Researcher: The target is a bacterial thioredoxin domain-containing protein: MNLKKAPELITSEWVNGDDVPPTLEGLSGRVILLECFQMLCPGCVSHALPQARRADLAFRDKGLVVLGLHSVFEHHEAQGHRAALAAFMHENRITFPVAIDAPATTGFIPQTMTRYGMQGTPTTLLIDAGGHIRMQRFGSITDLELGVAIGSLLNEAGEPAAPTTP

The starting design is a 77-residue minibinder: QPDGFFFFFFFFGDGDDDDLEFALETAEAYERQYERFKRFFERFASKVNPEDRRYLRLLLKYYEKMIERFRRFRRRQ

A model of the two together, with the target as the first chain:
């Protein structure tokens, strides 16, 4: 299967981002775990988000960047607002940056979800250091499968080069 | 037609013993998360503006609806 370059995220807002919101282009050279979720999604709440949090803690010092994407395609009045997302993230100890997937201009499927052809939530993506999608999994993944995939992609990116400054 | 996360959950519960176990474990975890979120909301409701409070109440209401659906599903098993 030919590798697909990951399209940029189309987002309306970020929570827990730095002053400058991340972009996939700006993260070139890093392995990215993108967790696509909804606050009301049972599999997201019980499995995928805790798993993304564990991956962040285990690998952030090894070259992994974890991002969330809140892709609201149902119950927009309950899920579509930054305040609800921020409260949810606080209560669930989600400290990695989370984007709000830009709402659909027509219909109800948000723009990044449409662009990636996602089937629903949870969807877990791994994007390699060259910016190519290496995994797009709808549904659950075991910690062992995810950890092996992350480790393989980090190894492909090579030993982190010494910063040019020191 | 794209009730992806609700459809995904109940769809897999139809056809696979592993999907049924996952669905039941998910329901238990979801109920625990709801209880934590409810306690969080009750502590902070007086500290947030009325508009944000409204959104948090809506979120809790949808969690409760989902828990009711899980309880009905569990009783049928």
């Amino acid at each position: 299967m030919n590798l697909k370059k990951a399209p940029e995220l189309i987002t309306s807002e970020w929570v827990n981002g730095d002053d400058v919101p991340p972009t996939l282009e700006g993260l070139s050279g890093r392995v990215i775990l993108l967790e696509c979720f909804q606050m009301l999604c049972p599999g997201c709440v019980s499995h995928a988000l805790p798993q993304a949090r564990r991956a962040d803690l285990a690998f952030r010092d090894k070259g992994l960047v974890v991002l969330g994407l809140h892709s609201v395609f149902e119950h927009h009045e309950a899920q579509g607002h930054r305040a609800a997302l921020a409260a949810f993230m606080h209560e669930n100890r989600i400290t990695f940056p989370v984007a709000i997937d830009a709402p659909a201009t027509t219909g109800f499927i948000p723009q990044t979800m449409t662009r990636y052809g996602m089937q629903g939530t949870p969807t877990t993506l791994l994007i390699d250091a060259g910016g190519h999608i290496r995994m797009q999994r709808f549904g659950s993944i075991t910690d062992l499968e995810l950890g092996v995939a992350i480790g393989s992609l980090l190894n492909e990116a090579g030993e982190p080069a010494a910063p040019t400054t020191p | 037609q794209p009730d992806g996360f609700f459809f995904f959950f109940f769809f897999f519960g139809d056809g696979d013993d592993d999907d049924l176990e996952f669905a039941l474990e998910t329901a238990e975890a979801y109920e625990r998360q709801y209880e934590r979120f409810k306690r969080f909301f009750e502590r902070f409701a007086s500290k947030v503006n009325p508009e944000d409070r409204r959104y948090l109440r809506l979120l809790l209401k949808y969690y409760e609806k989902m828990i009711e659906r899980f309880r009905r599903f569990r009783r049928r098993q």

How does it sit?

Modeller: Every structure and outcome here is predicted, not measured. The binder's second and third helices do most of the work. Its Tyr30, Leu59, Tyr62 and Tyr63 surround target Leu40, while its Thr26, Met66 and Phe70 meet target Pro42. Binder Phe37 and Phe40 lie along the target helix bearing Ala87 and Glu91.

Researcher: What does A29L+Y63E do?

Modeller: It is predicted to improve binding and becomes the running best. Binder Leu29 meets target Ser46, as alanine did. Glu63 only grazes target Met39 and Leu40, giving up tyrosine's hydrogen bond to the Met39 backbone. Meanwhile, binder Thr26 gains hydrogen bonds to target Ser46 and His47, which may outweigh that loss.

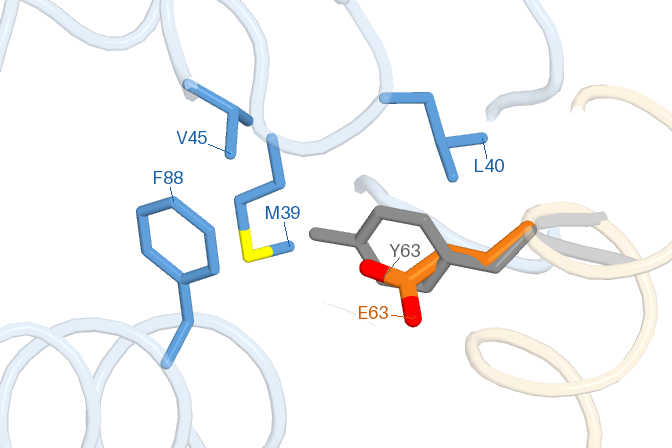
Y63E beside target Met39, Leu40 and Phe88, with the old side chain gray, the new one orange and target residues blue. The close-ups each come from a single predicted structure, whose polar contacts are dashed; the description keeps to bonds found in a majority of the models.

Researcher: And adding F7T+Q33S+Y55V?

Modeller: That scores above the running best and is kept. Binder position 33 trades contact with target Val45 for a hydrogen bond to Asn92. The smaller Val55 still meets target His81 and adds Ala78, while Thr7 stays peripheral. Binder Phe5 and Phe6 also gain contacts, so no single mutation can take the credit.

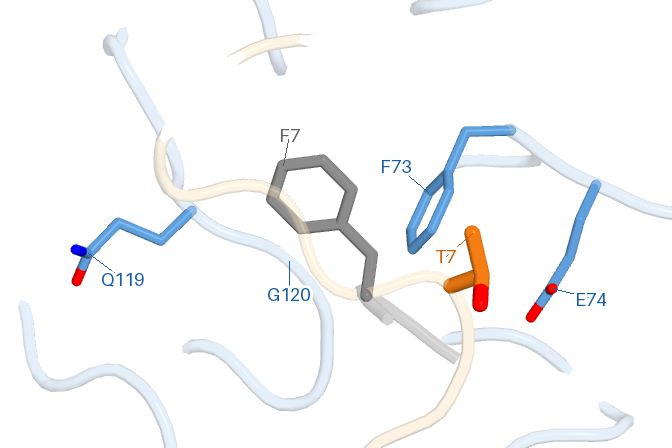
F7T with target Phe73, Glu74, Gln119 and Gly120.

Researcher: What about F8N+F22V+F40M+L56Q?

Modeller: It scores far below the running best, with no reliable placement. Binder Phe8 was marginal, but Phe22 rested against target His47, Phe40 against target Ala87 and Glu91, and Leu56 against target Ala84. Removing rings and adding polarity may strip away too much nonpolar contact.

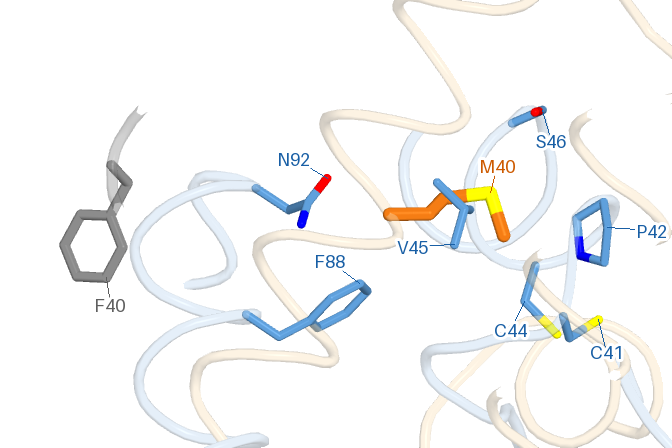
F40M, overlaid on the earlier pose, with target Val45, Phe88 and Asn92.

Researcher: How does F6S+F37I fare?

Modeller: It is predicted to impair binding greatly, leaving no trustworthy complex. Binder Phe6 touched target Phe138 and shared a backbone hydrogen bond with Gln119. Binder Phe37 covered target Ala87 and Glu91, a surface that the shorter, branched isoleucine may not span. This round cannot separate the two mutations.

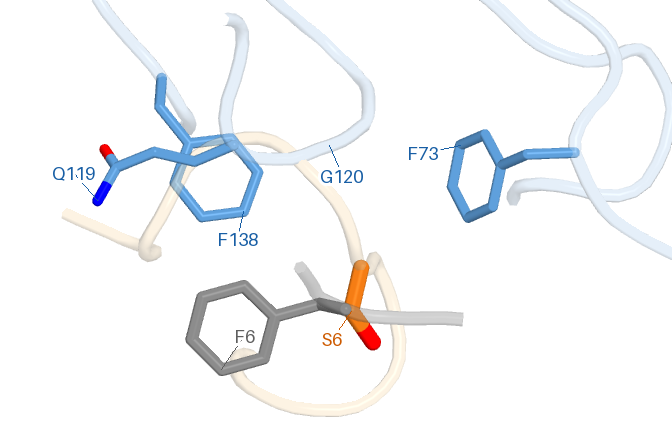
F6S, overlaid on the earlier pose, with target Gln119 and Phe138.

Researcher: And S33Q+F40Y+M66H?

Modeller: That scores below the running best. Binder Gln33 exchanges target Asn92 for Val45, and Tyr40 exchanges target Ala87 for His90. His66 keeps methionine's contact with target Pro42 and hydrogen bonds to the Leu40 backbone, while binder Tyr30 loses its own bond there. Competition for that backbone is one possible explanation.

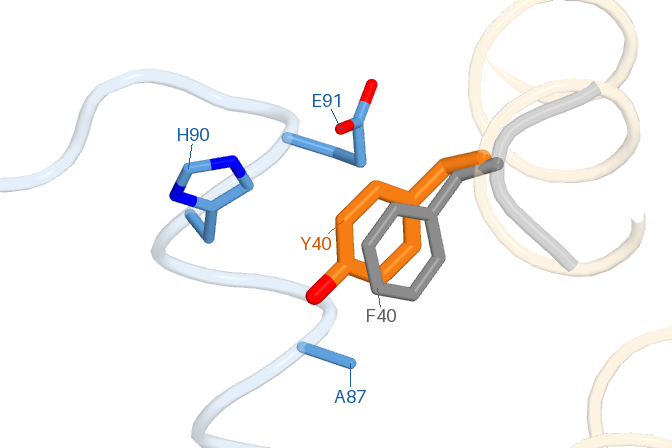
F40Y with target Ala87, His90 and Glu91.

Researcher: What comes of T26Q+L58I?

Modeller: Predicted binding falls sharply, and the binder's position becomes uncertain. Its Thr26 nestled against target Pro42, Ser46 and His47, hydrogen bonding to the latter two, and glutamine may be too long for that space. Its Leu58 met target Glu77 and Ala78, where different branching could also hurt.

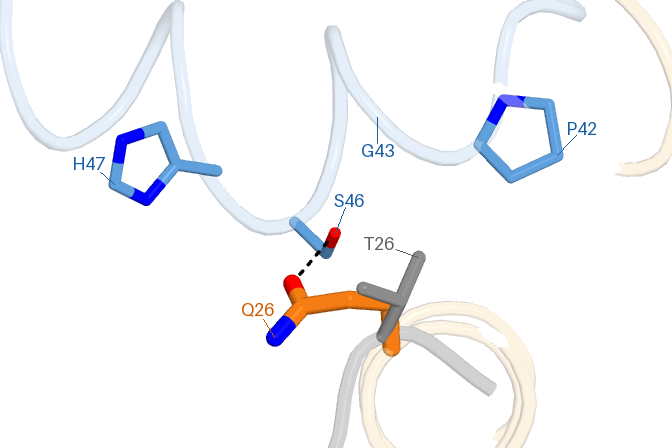
T26Q with target Pro42, Ser46 and His47.

Researcher: What happens with D52R+L58Q?

Modeller: It lands far below the running best, without a dependable pose. Binder Asp52 sat against target Ala83, and arginine reverses its charge while adding bulk. Glutamine puts an amide where binder Leu58 offered target Glu77 and Ala78 a nonpolar surface. Either could be responsible.

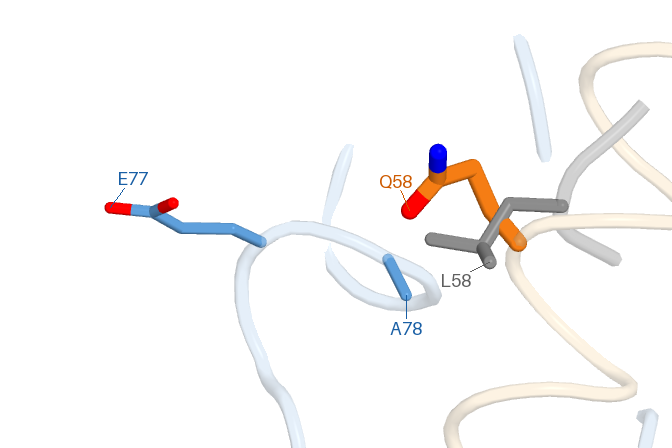
L58Q with target Glu77 and Ala78.

Researcher: And L29I+S33Q+V55A+L59F?

Modeller: This is predicted to improve binding and becomes the running best. Binder Phe59 keeps target Met39 and Leu40 and reaches Phe88 in place of Ala78, plausibly filling that hydrophobic patch better. Ala55 retains only target His81, Ile29 stays on target Ser46, and Gln33 returns from target Asn92 to Val45. Binder Phe5 and Phe6 lose their contacts with target Gln119 and Phe138.

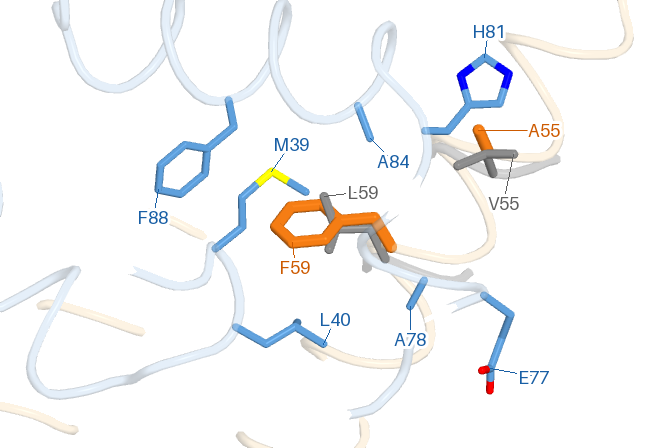
L59F and V55A with target Met39, Leu40, His81 and Phe88.

Researcher: From there, what does F5V+F37I+F59L+R76A do?

Modeller: It scores far lower and cannot be placed reliably. Binder Phe5 and Arg76 had little or no contact, whereas Phe37 and Phe59 both touched target Phe88. Losing that aromatic cluster is the likelier cause, and F37I was also part of an earlier large drop.

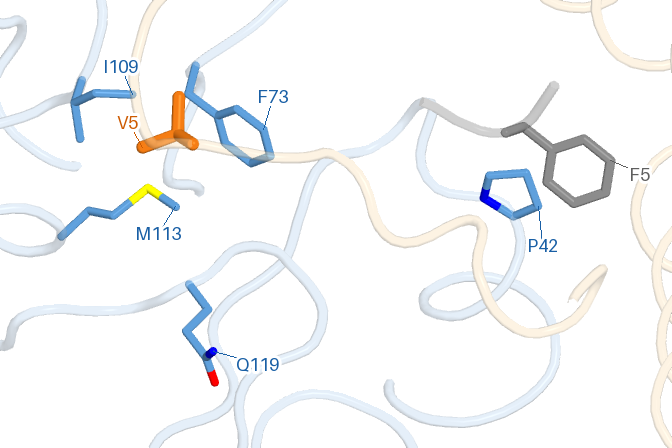
F5V, overlaid on the earlier pose, with target Pro42, Phe73 and Gln119.

Researcher: How about F22W+R36Y+F40L+L58M?

Modeller: It is predicted to impair binding severely, and no clear arrangement emerges. Binder Arg36 only skimmed the target, but Phe22, Phe40 and Leu58 lay against target His47, Ala87 and Ala78, respectively. Their replacements remain hydrophobic, which suggests that shape matters too, though the culprit is unresolved.

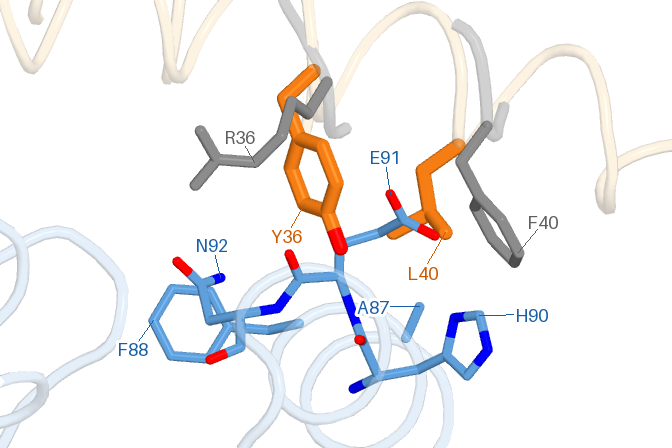
F40L and R36Y, overlaid on the earlier pose, with target Ala87, Glu91 and Asn92.

Researcher: And F6S+D19E?

Modeller: That scores about level, so the running best stays. Neither binder Phe6 nor Asp19 had a steady contact in it. Glu19 still has none, and Ser6 forms a backbone hydrogen bond with target Thr121 without evident benefit.

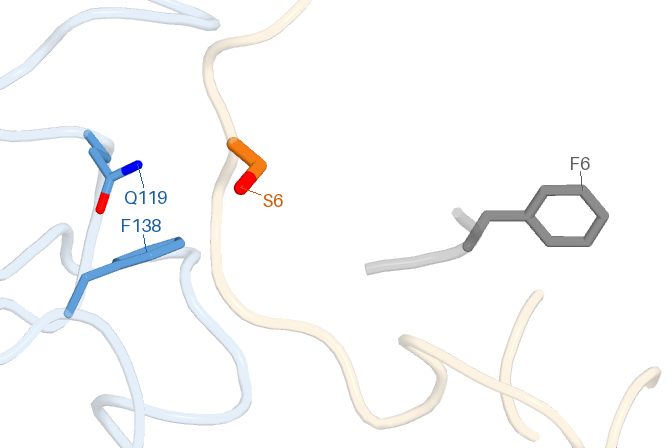
F6S, with the old binder overlaid on the new pose, near target Gln119 and Phe138.

Researcher: What about F40R+D52Y+A55G+E63D?

Modeller: It falls far below the running best, with no convincing pose. Binder Phe40 loses the ring that covered target Ala87 and Glu91, and Tyr52 brings bulk where aspartate met target Ala83. Gly55 removes the methyl group beside target His81 and may loosen the binder's helix. Binder Glu63 had little contact to lose.

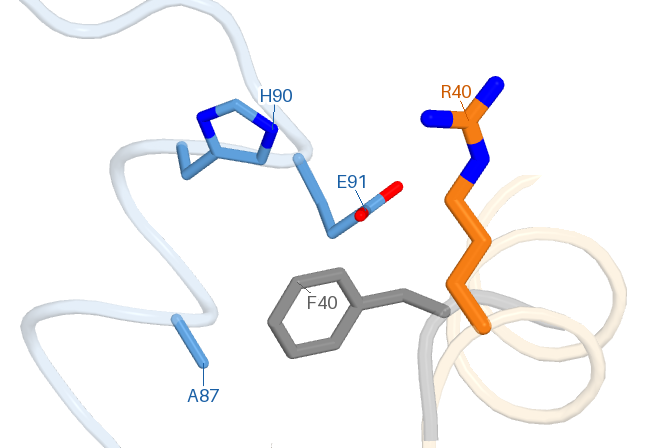
F40R with target Ala87, His90 and Glu91.

Researcher: How does F6S+F40Y compare?

Modeller: Predicted binding is essentially unchanged, and neither mutation is kept. Binder Ser6 just brushes target Glu74, while Tyr40 covers target Ala87 and Glu91 as phenylalanine did. Tyrosine therefore seems tolerated here, so the earlier drop with F40Y may reflect its companions or that different background.

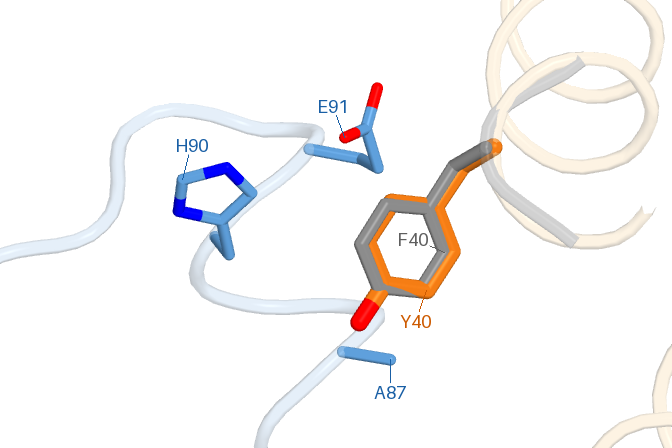
F40Y beside target Ala87, His90 and Glu91.

Researcher: And F5I+T26E+F40K+F70Y?

Modeller: It scores far below the running best, and the binder shifts. Its Glu26 loses threonine's contact with target Pro42 and hydrogen bond to Ser46. Lys40 forms a salt bridge with target Glu91 but leaves Ala87, and binder Phe22 leaves target His47. Tyr70 stays on target Pro42, and Ile5 remains marginal. The new charge pair apparently cannot make up for the losses.

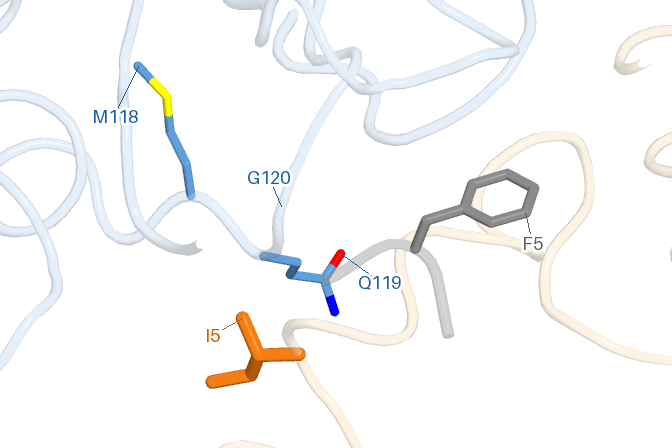
F5I, with the old binder overlaid on the new pose, near target Met118, Gln119 and Gly120.

Researcher: What does F6S+F59L do?

Modeller: It is predicted to impair binding and is not kept. Binder Leu59 holds target Met39 and Leu40 but misses Phe88. The pose moves, and binder Phe37 loses Phe88 too. Since F6S appeared in two neutral rounds on this background, losing the ring at position 59 is the probable cause.

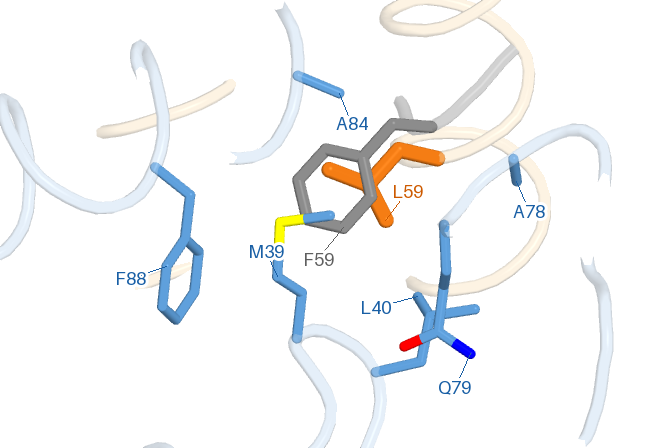
F59L with target Met39, Leu40 and Phe88.

Researcher: Which design is best overall?

Modeller: The one from the eighth round, which scores far above the start and has a confidently predicted interface. Its net changes are F7T+A29I+Y55A+L59F+Y63E, with position 33 back to glutamine.

Its sequence is: QPDGFFTFFFFFGDGDDDDLEFALETAEIYERQYERFKRFFERFASKVNPEDRRALRLFLKYEEKMIERFRRFRRRQ

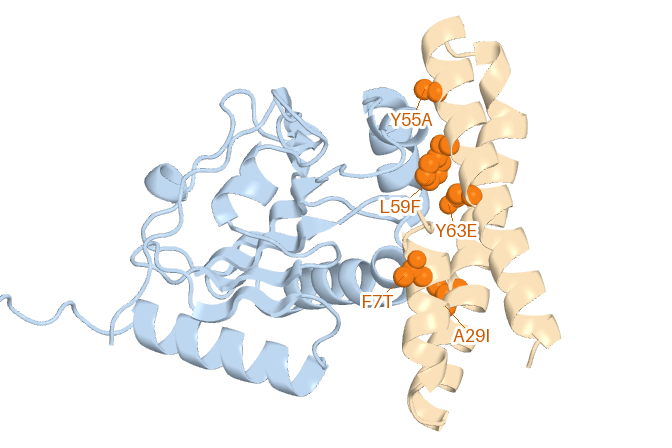
The final complex, with the target pale blue, the binder pale orange and side chains that differ from the start as orange spheres.

Researcher: So what does this target want from a binder?

Modeller: The predictions favor aromatic rings against the target helix carrying Ala87, Phe88 and Glu91. That means phenylalanine at binder position 59, the best supported choice, phenylalanine at 37, and phenylalanine or tyrosine at 40. They also favor a compact hydrogen-bonding threonine at binder position 26, beside target Pro42 and Ser46, and leucine at 58, against target Glu77 and Ala78. All of this is inferred from mutations made in groups.

Binder Tyr30 and Tyr62 flank target Leu40 and supply hydrogen bonds, though neither was varied, while binder Met66 and Phe70 cover target Pro42. A small alanine suffices at binder position 55, and the ring at 6 looks dispensable in the best design.

The predictions argue against longer polar residues at binder position 26, nonaromatic ones at 37 or 40, going back to leucine at 59, and replacing Leu58, even with isoleucine or methionine. An extra hydrogen bond or salt bridge is no guarantee of better predicted binding, especially when existing contacts are lost along the way.